A tryptophan in a surface loop marks this site on a thioredoxin-like protein from the abalone Haliotis, where it lies near a stretch rich in acidic residues. The binder is a nanobody. Structure prediction supplies every pose and outcome described here, and nothing has been measured.

Target sequence: MQMLTTKAGFDQALASSAGLVVVFFTADWSGPCRMMKPEAELMATKYSNVAFFMVNVDENSDTAEKCKIEGLPTFKFYKNGTEVDSLVGASGAGFEDKITHNQ

Starting nanobody: QVQLQESGGGLVQPGGSLRLSCAASGRTSGILSMSWFRQAPGKEREFVAVAFWRSRLAFYADSVQGRFTVSRDDAKNTVYLQMNSLKPEDTAVYYCAILLKISPDRREYYWGQGTQVTVSA

Numbering runs sequentially along each chain and follows no antibody scheme. The tryptophan is target W29, and the nanobody's framework residues F37 and F47 lie against it, as do V50 and F59 of CDR2. Other CDR2 residues meet the target helix bearing S61, A64 and E65, while CDR1 and CDR3 approach the target's acidic D58 and E59. Substitutions are all in the nanobody, and each mutant is compared with the template, the best design up to that point.

When S33W is introduced into the template, predicted binding declines. S33 in CDR1 hydrogen bonds to target D58, and the mutant has no reliable pose. Tryptophan removes the hydroxyl and may be too bulky for this spot.

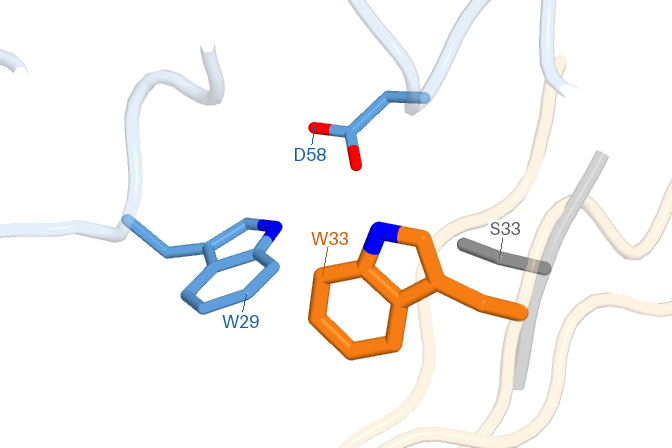
S33W beside target W29 and D58, with the old side chain gray, the new one orange and target residues blue. Here and below, any dashes link polar atoms that lie close in one sampled model; only those that persist from model to model count as bonds in the text.

The predicted affinity of F52Y/L57R/F59V/R107Y comes out far behind the template's. These substitutions alter the nanobody's contacts with target D58, E65 and W29 and remove its salt bridge to target E59. No dependable pose emerges, and the loss cannot be assigned to any one change.

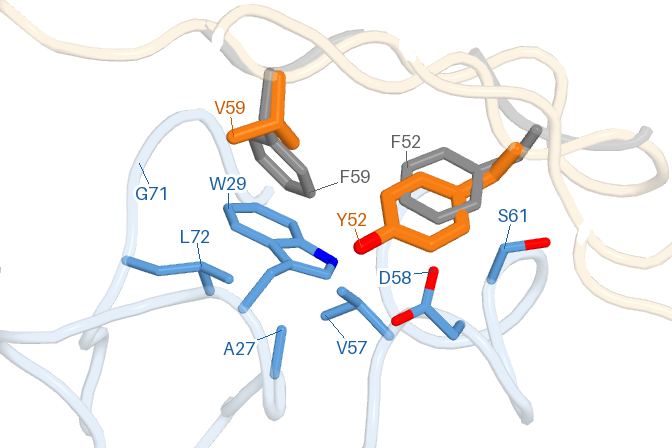
F59V and F52Y, overlaid on the earlier pose, near target W29, V57, D58, S61 and L72.

After S33T/S55K/L57P/R107K, the computed affinity is much lower. The original residues contact target D58, S61, A64, E65 and E59, but the mutant cannot be placed with certainty. Lysine preserves the charge at nanobody position 107, while proline could distort CDR2 where it meets the target helix.

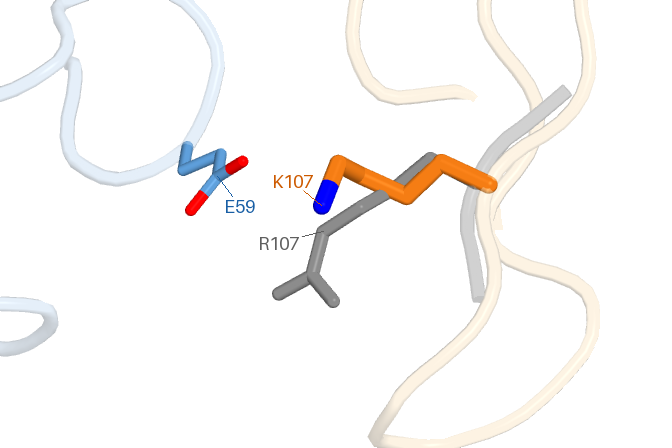
R107K, overlaid on the earlier pose, beside target E59.

Predicted binding by L32W/R54D trails the template's by a wide margin, with no convincing pose. Nanobody L32 only grazes target D58, and nanobody R54 only brushes target S61, D62 and E65. Aspartate may be repelled by this acidic patch, or tryptophan may crowd it.

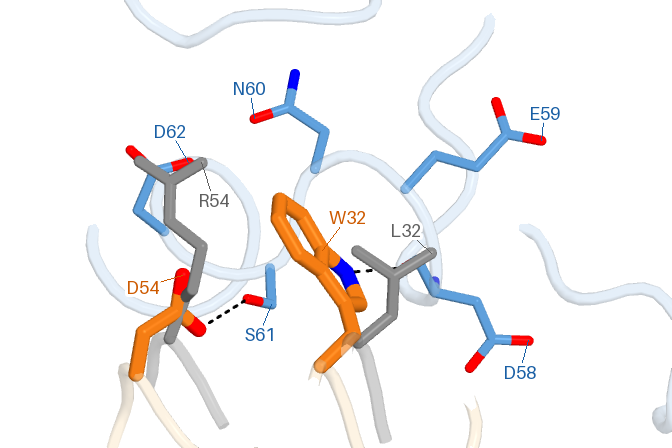
R54D and L32W alongside the target stretch from D58 to D62.

With L32V/F52L/L57Y/L99F included, the nanobody is expected to underperform the template badly. Nanobody L32, F52 and L99 surround target D58, and nanobody L57 rests on target A64 and E65. The replacements remain largely hydrophobic, yet the pose becomes uncertain, suggesting that shape matters as well.

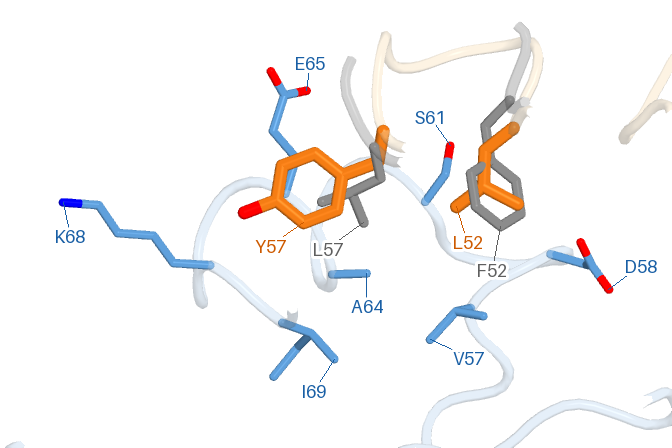
L57Y and F52L near target V57, D58, S61, A64, E65 and I69.

When F59V is introduced alone, predicted binding falls steeply and no trustworthy pose remains. The nanobody's F59 ring nestles among target W29, V57, I69, E70, G71 and L72. Valine is probably too short to span this largely nonpolar surface.

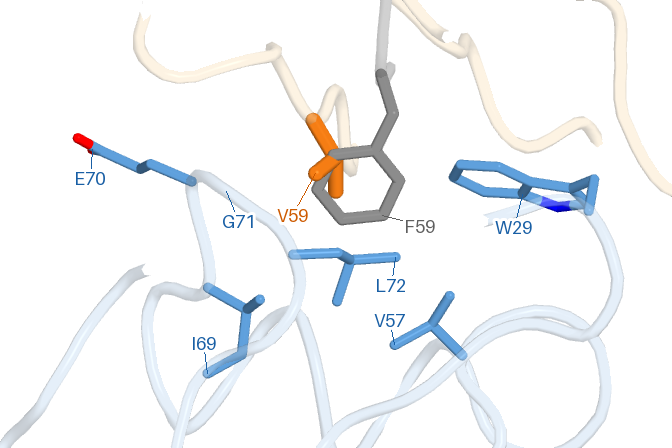
F59V amid target W29, V57 and I69 through L72.

The modelled affinity of L32H/F52R/R54Y/L57W ends up well below the template's. The nanobody loses the ring that lies on target V57, D58 and S61, and gains bulky rings at positions that face the target helix. Its placement is too uncertain to show which change matters.

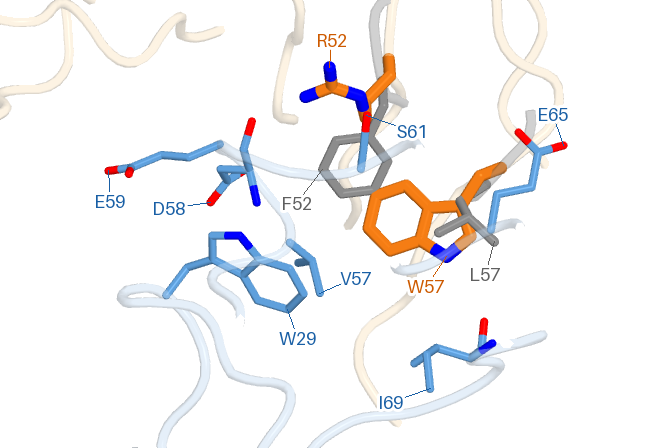
F52R and L57W, overlaid on the earlier pose, near target W29, V57, D58, S61 and E65.

After F52Y/F59K, the predicted affinity is far lower, and the pose is unresolved. Tyrosine keeps the ring that faces target D58, but lysine puts a charge where phenylalanine lies between target W29 and L72. Given the F59V result, losing that ring is the likelier cause.

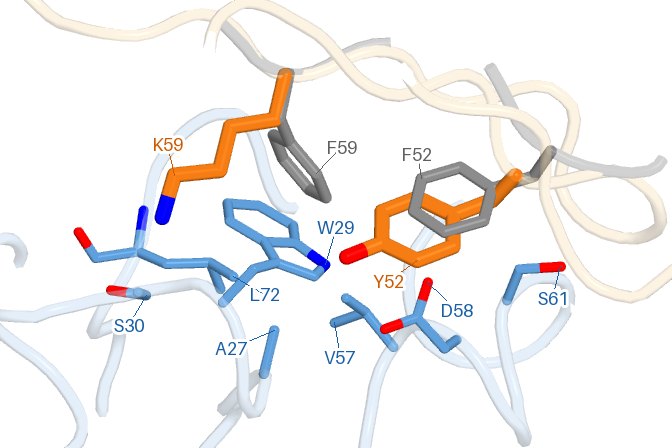
F52Y and F59K, overlaid on the earlier pose, near target W29, V57, D58 and L72.

Computed binding by S33R falls far short of the template's. Arginine could in principle replace the serine's hydrogen bond to target D58 with a salt bridge, but no credible pose appears. Together with S33W, this suggests there is little room at nanobody position 33.

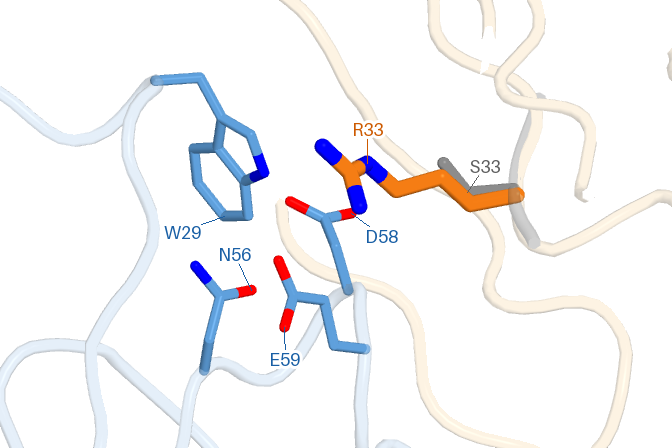
S33R, overlaid on the earlier pose, near target W29, N56, D58 and E59.

With K101R included, the nanobody is expected to outbind the template. The CDR3 lysine has no consistent target contact, and the arginine only grazes target E59. Nearby, however, nanobody R107 gains a salt bridge to target D28, so the benefit may come indirectly through the arrangement of the loop. This mutant becomes the template.

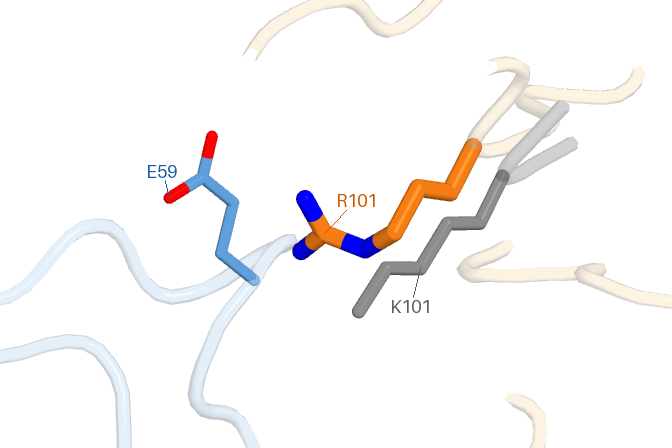
K101R beside target E59.

When F52Y/W53A is introduced, predicted binding improves. Nanobody Y52 keeps the ring's contacts with target V57, D58 and S61 and adds a hydrogen bond to D58, while nanobody S33 loses its own bond to that residue. Position 53 stays clear of the target with either side chain. The new hydroxyl is a plausible source of the gain, though the substitutions are not separated. Both pass into the template.

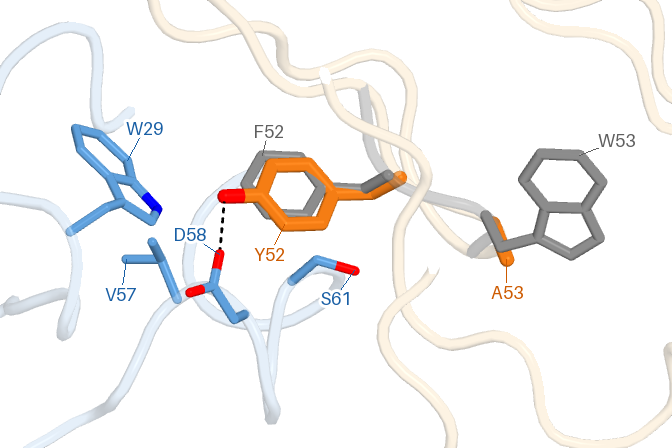
F52Y and W53A near target W29, V57, D58 and S61.

The predicted affinity of Y52R/R54W comes out far behind, with no reliable pose. Arginine complements target D58 in charge, but probably cannot copy the way tyrosine lies across target V57 and S61. The bulky tryptophan at the rim of the interface may also contribute.

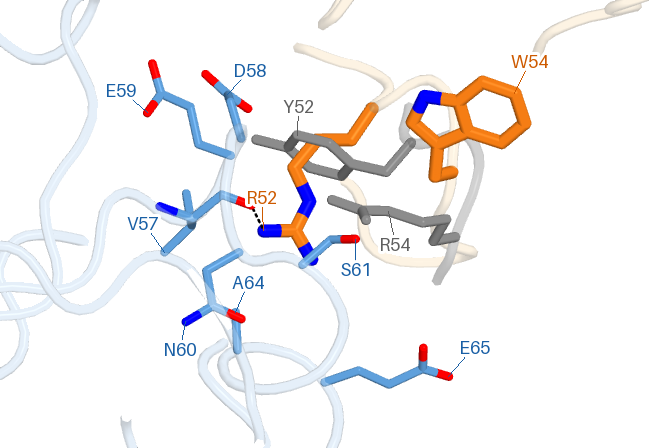
Y52R and R54W alongside target V57 through S61, A64 and E65.

After F59V, now made in the updated template, the computed affinity is much lower. The valine reaches only target W29 and G71, giving up V57, I69, E70 and L72, and nanobody V50 loses touch with target W29. Nanobody S55 gains a hydrogen bond to target S61, and nanobody L57 picks up target S61 and I69, but these evidently do not make up for the missing ring.

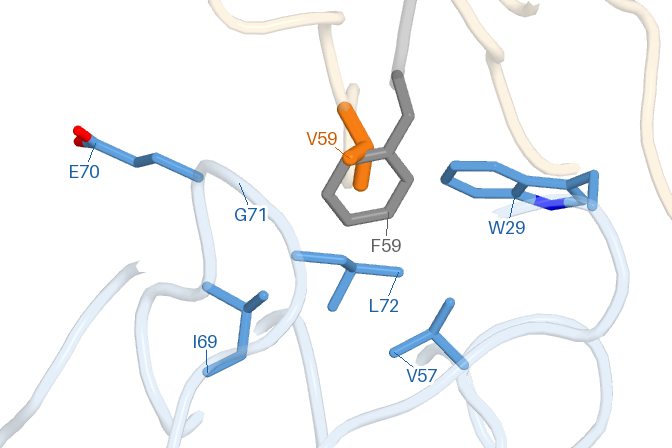
F59V amid target W29, V57, I69, E70, G71 and L72.

Modelled binding by S55L/L99I lags far behind the template's. The new leucine still meets target S61 and E65, and the isoleucine still meets target D58. Nanobody L57 even adds contact with target S61 and a backbone hydrogen bond to target E65, so the contacts do not explain the loss.

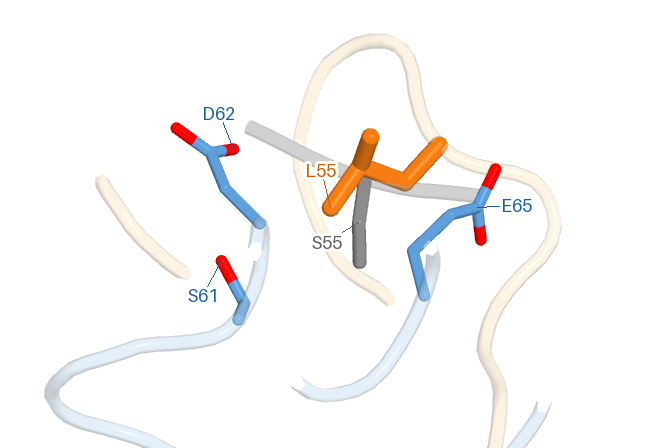
S55L beside target S61, D62 and E65.

With V50L/S55N included, the nanobody is expected to do much worse than the template. Leucine stays against target W29, while asparagine hydrogen bonds to target S61 and remains against E65. Both side chains are longer than before and may fit less well, but the contacts show no clear defect.

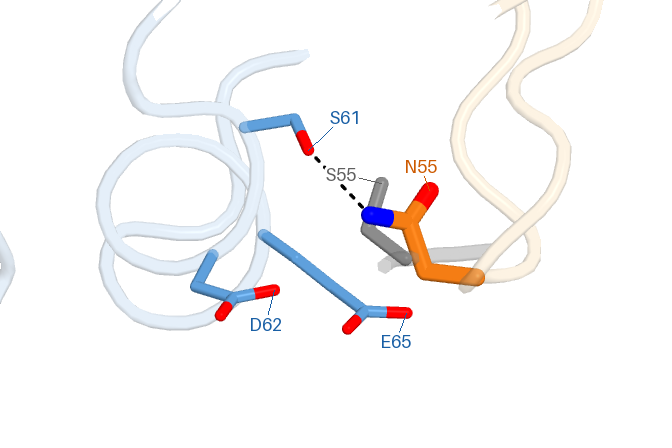
S55N beside target S61, D62 and E65.

When I31L/R54N/S55T/A58T is introduced, predicted binding strengthens. Threonine at nanobody position 55 keeps the contacts with target S61 and E65, asparagine gives up the arginine's glancing contacts, and positions 31 and 58 remain away from the target. Elsewhere, nanobody Y52 gains a hydrogen bond to target W29, and nanobody L57 settles against target S61. CDR2 may be seated better, though no single substitution can take the credit. All four are carried forward.

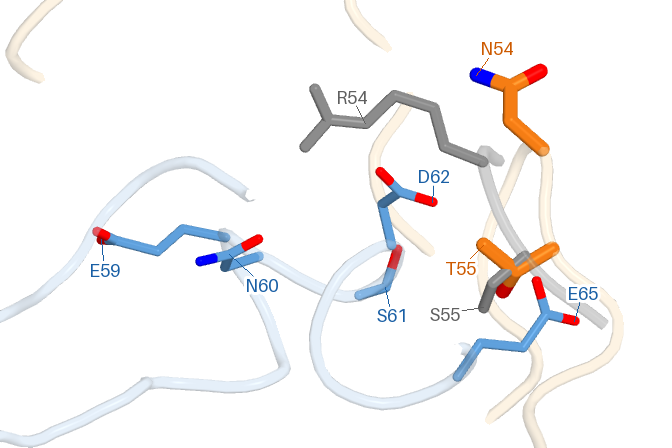
S55T and R54N alongside target E59 through D62 and E65.

The computed affinity of L32I/T55A/L99V/R101S finishes far behind the template's, and the pose is uncertain. These changes reshape two nanobody leucines near target D58, trim the threonine facing the target helix and remove the arginine beside target E59. Any of them could be responsible.

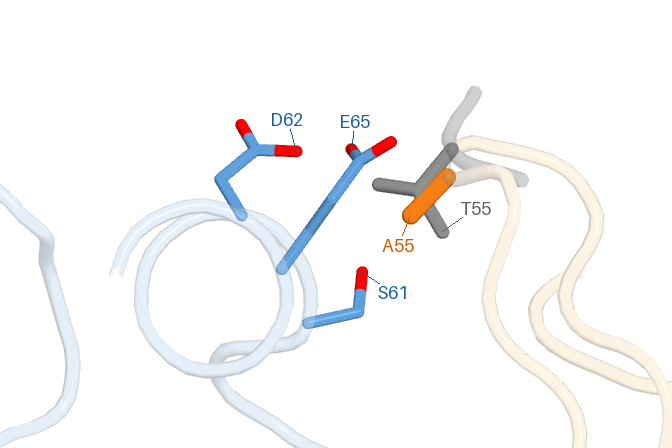
T55A beside target S61, D62 and E65.

After Y52A/Y109S, the predicted affinity is far lower, with no dependable pose. Alanine can supply neither the hydrogen bonds to target W29 and D58 nor the ring's contacts with target V57 and S61. Nanobody Y109 only skims target W29 and D58, so Y52A is the likelier cause, although it is not tested alone.

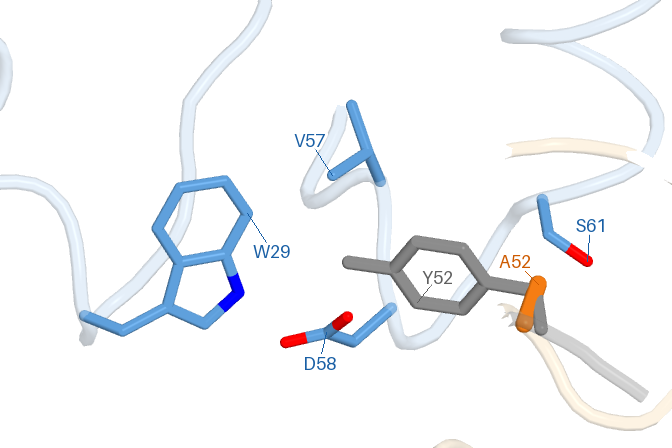
Y52A near target W29, V57, D58 and S61.

The best design overall carries I31L/F52Y/W53A/R54N/S55T/A58T/K101R. It is predicted to bind far better than the starting nanobody, and its interface is modelled with confidence.

Final nanobody: QVQLQESGGGLVQPGGSLRLSCAASGRTSGLLSMSWFRQAPGKEREFVAVAYANTRLTFYADSVQGRFTVSRDDAKNTVYLQMNSLKPEDTAVYYCAILLRISPDRREYYWGQGTQVTVSA

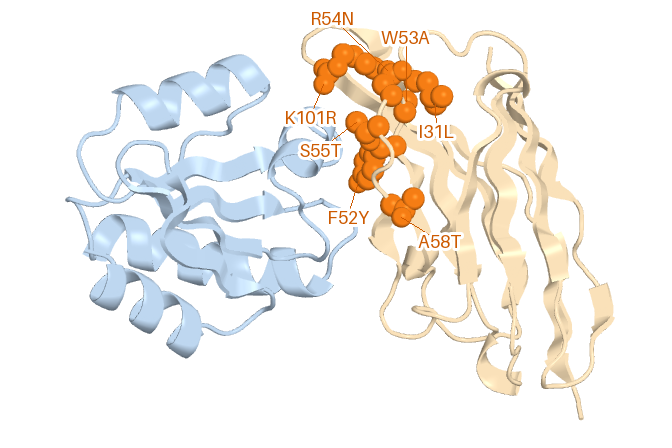
The whole final complex, with the target pale blue, the nanobody pale orange and side chains that differ from the start as orange spheres.

Against this target, the predictions favor two aromatic anchors in the nanobody's CDR2. F59 fills the surface between target W29, V57 and L72, supported by nanobody F47 and V50 against the tryptophan. Y52 combines a ring on target V57 and S61 with hydrogen bonds to target W29 and D58. Along the target helix, the favored nanobody has a small hydroxyl-bearing T55, a hydrophobic L57 and a backbone hydrogen bond from R56 to target E65. In CDR3, it keeps L99 against target D58 and uses R107 to bridge target D28 and E59, with arginine preferred to lysine at position 101.

The predictions argue most clearly against shrinking nanobody F59 or putting a large side chain at position 33. Mutants that remove the ring at position 52 or lengthen the side chain at position 55 also fare poorly, although each carries other changes. Despite the acidic site, added positive charge is no general remedy, and the favored design keeps its salt bridges in CDR3 and a close, largely uncharged fit in CDR2.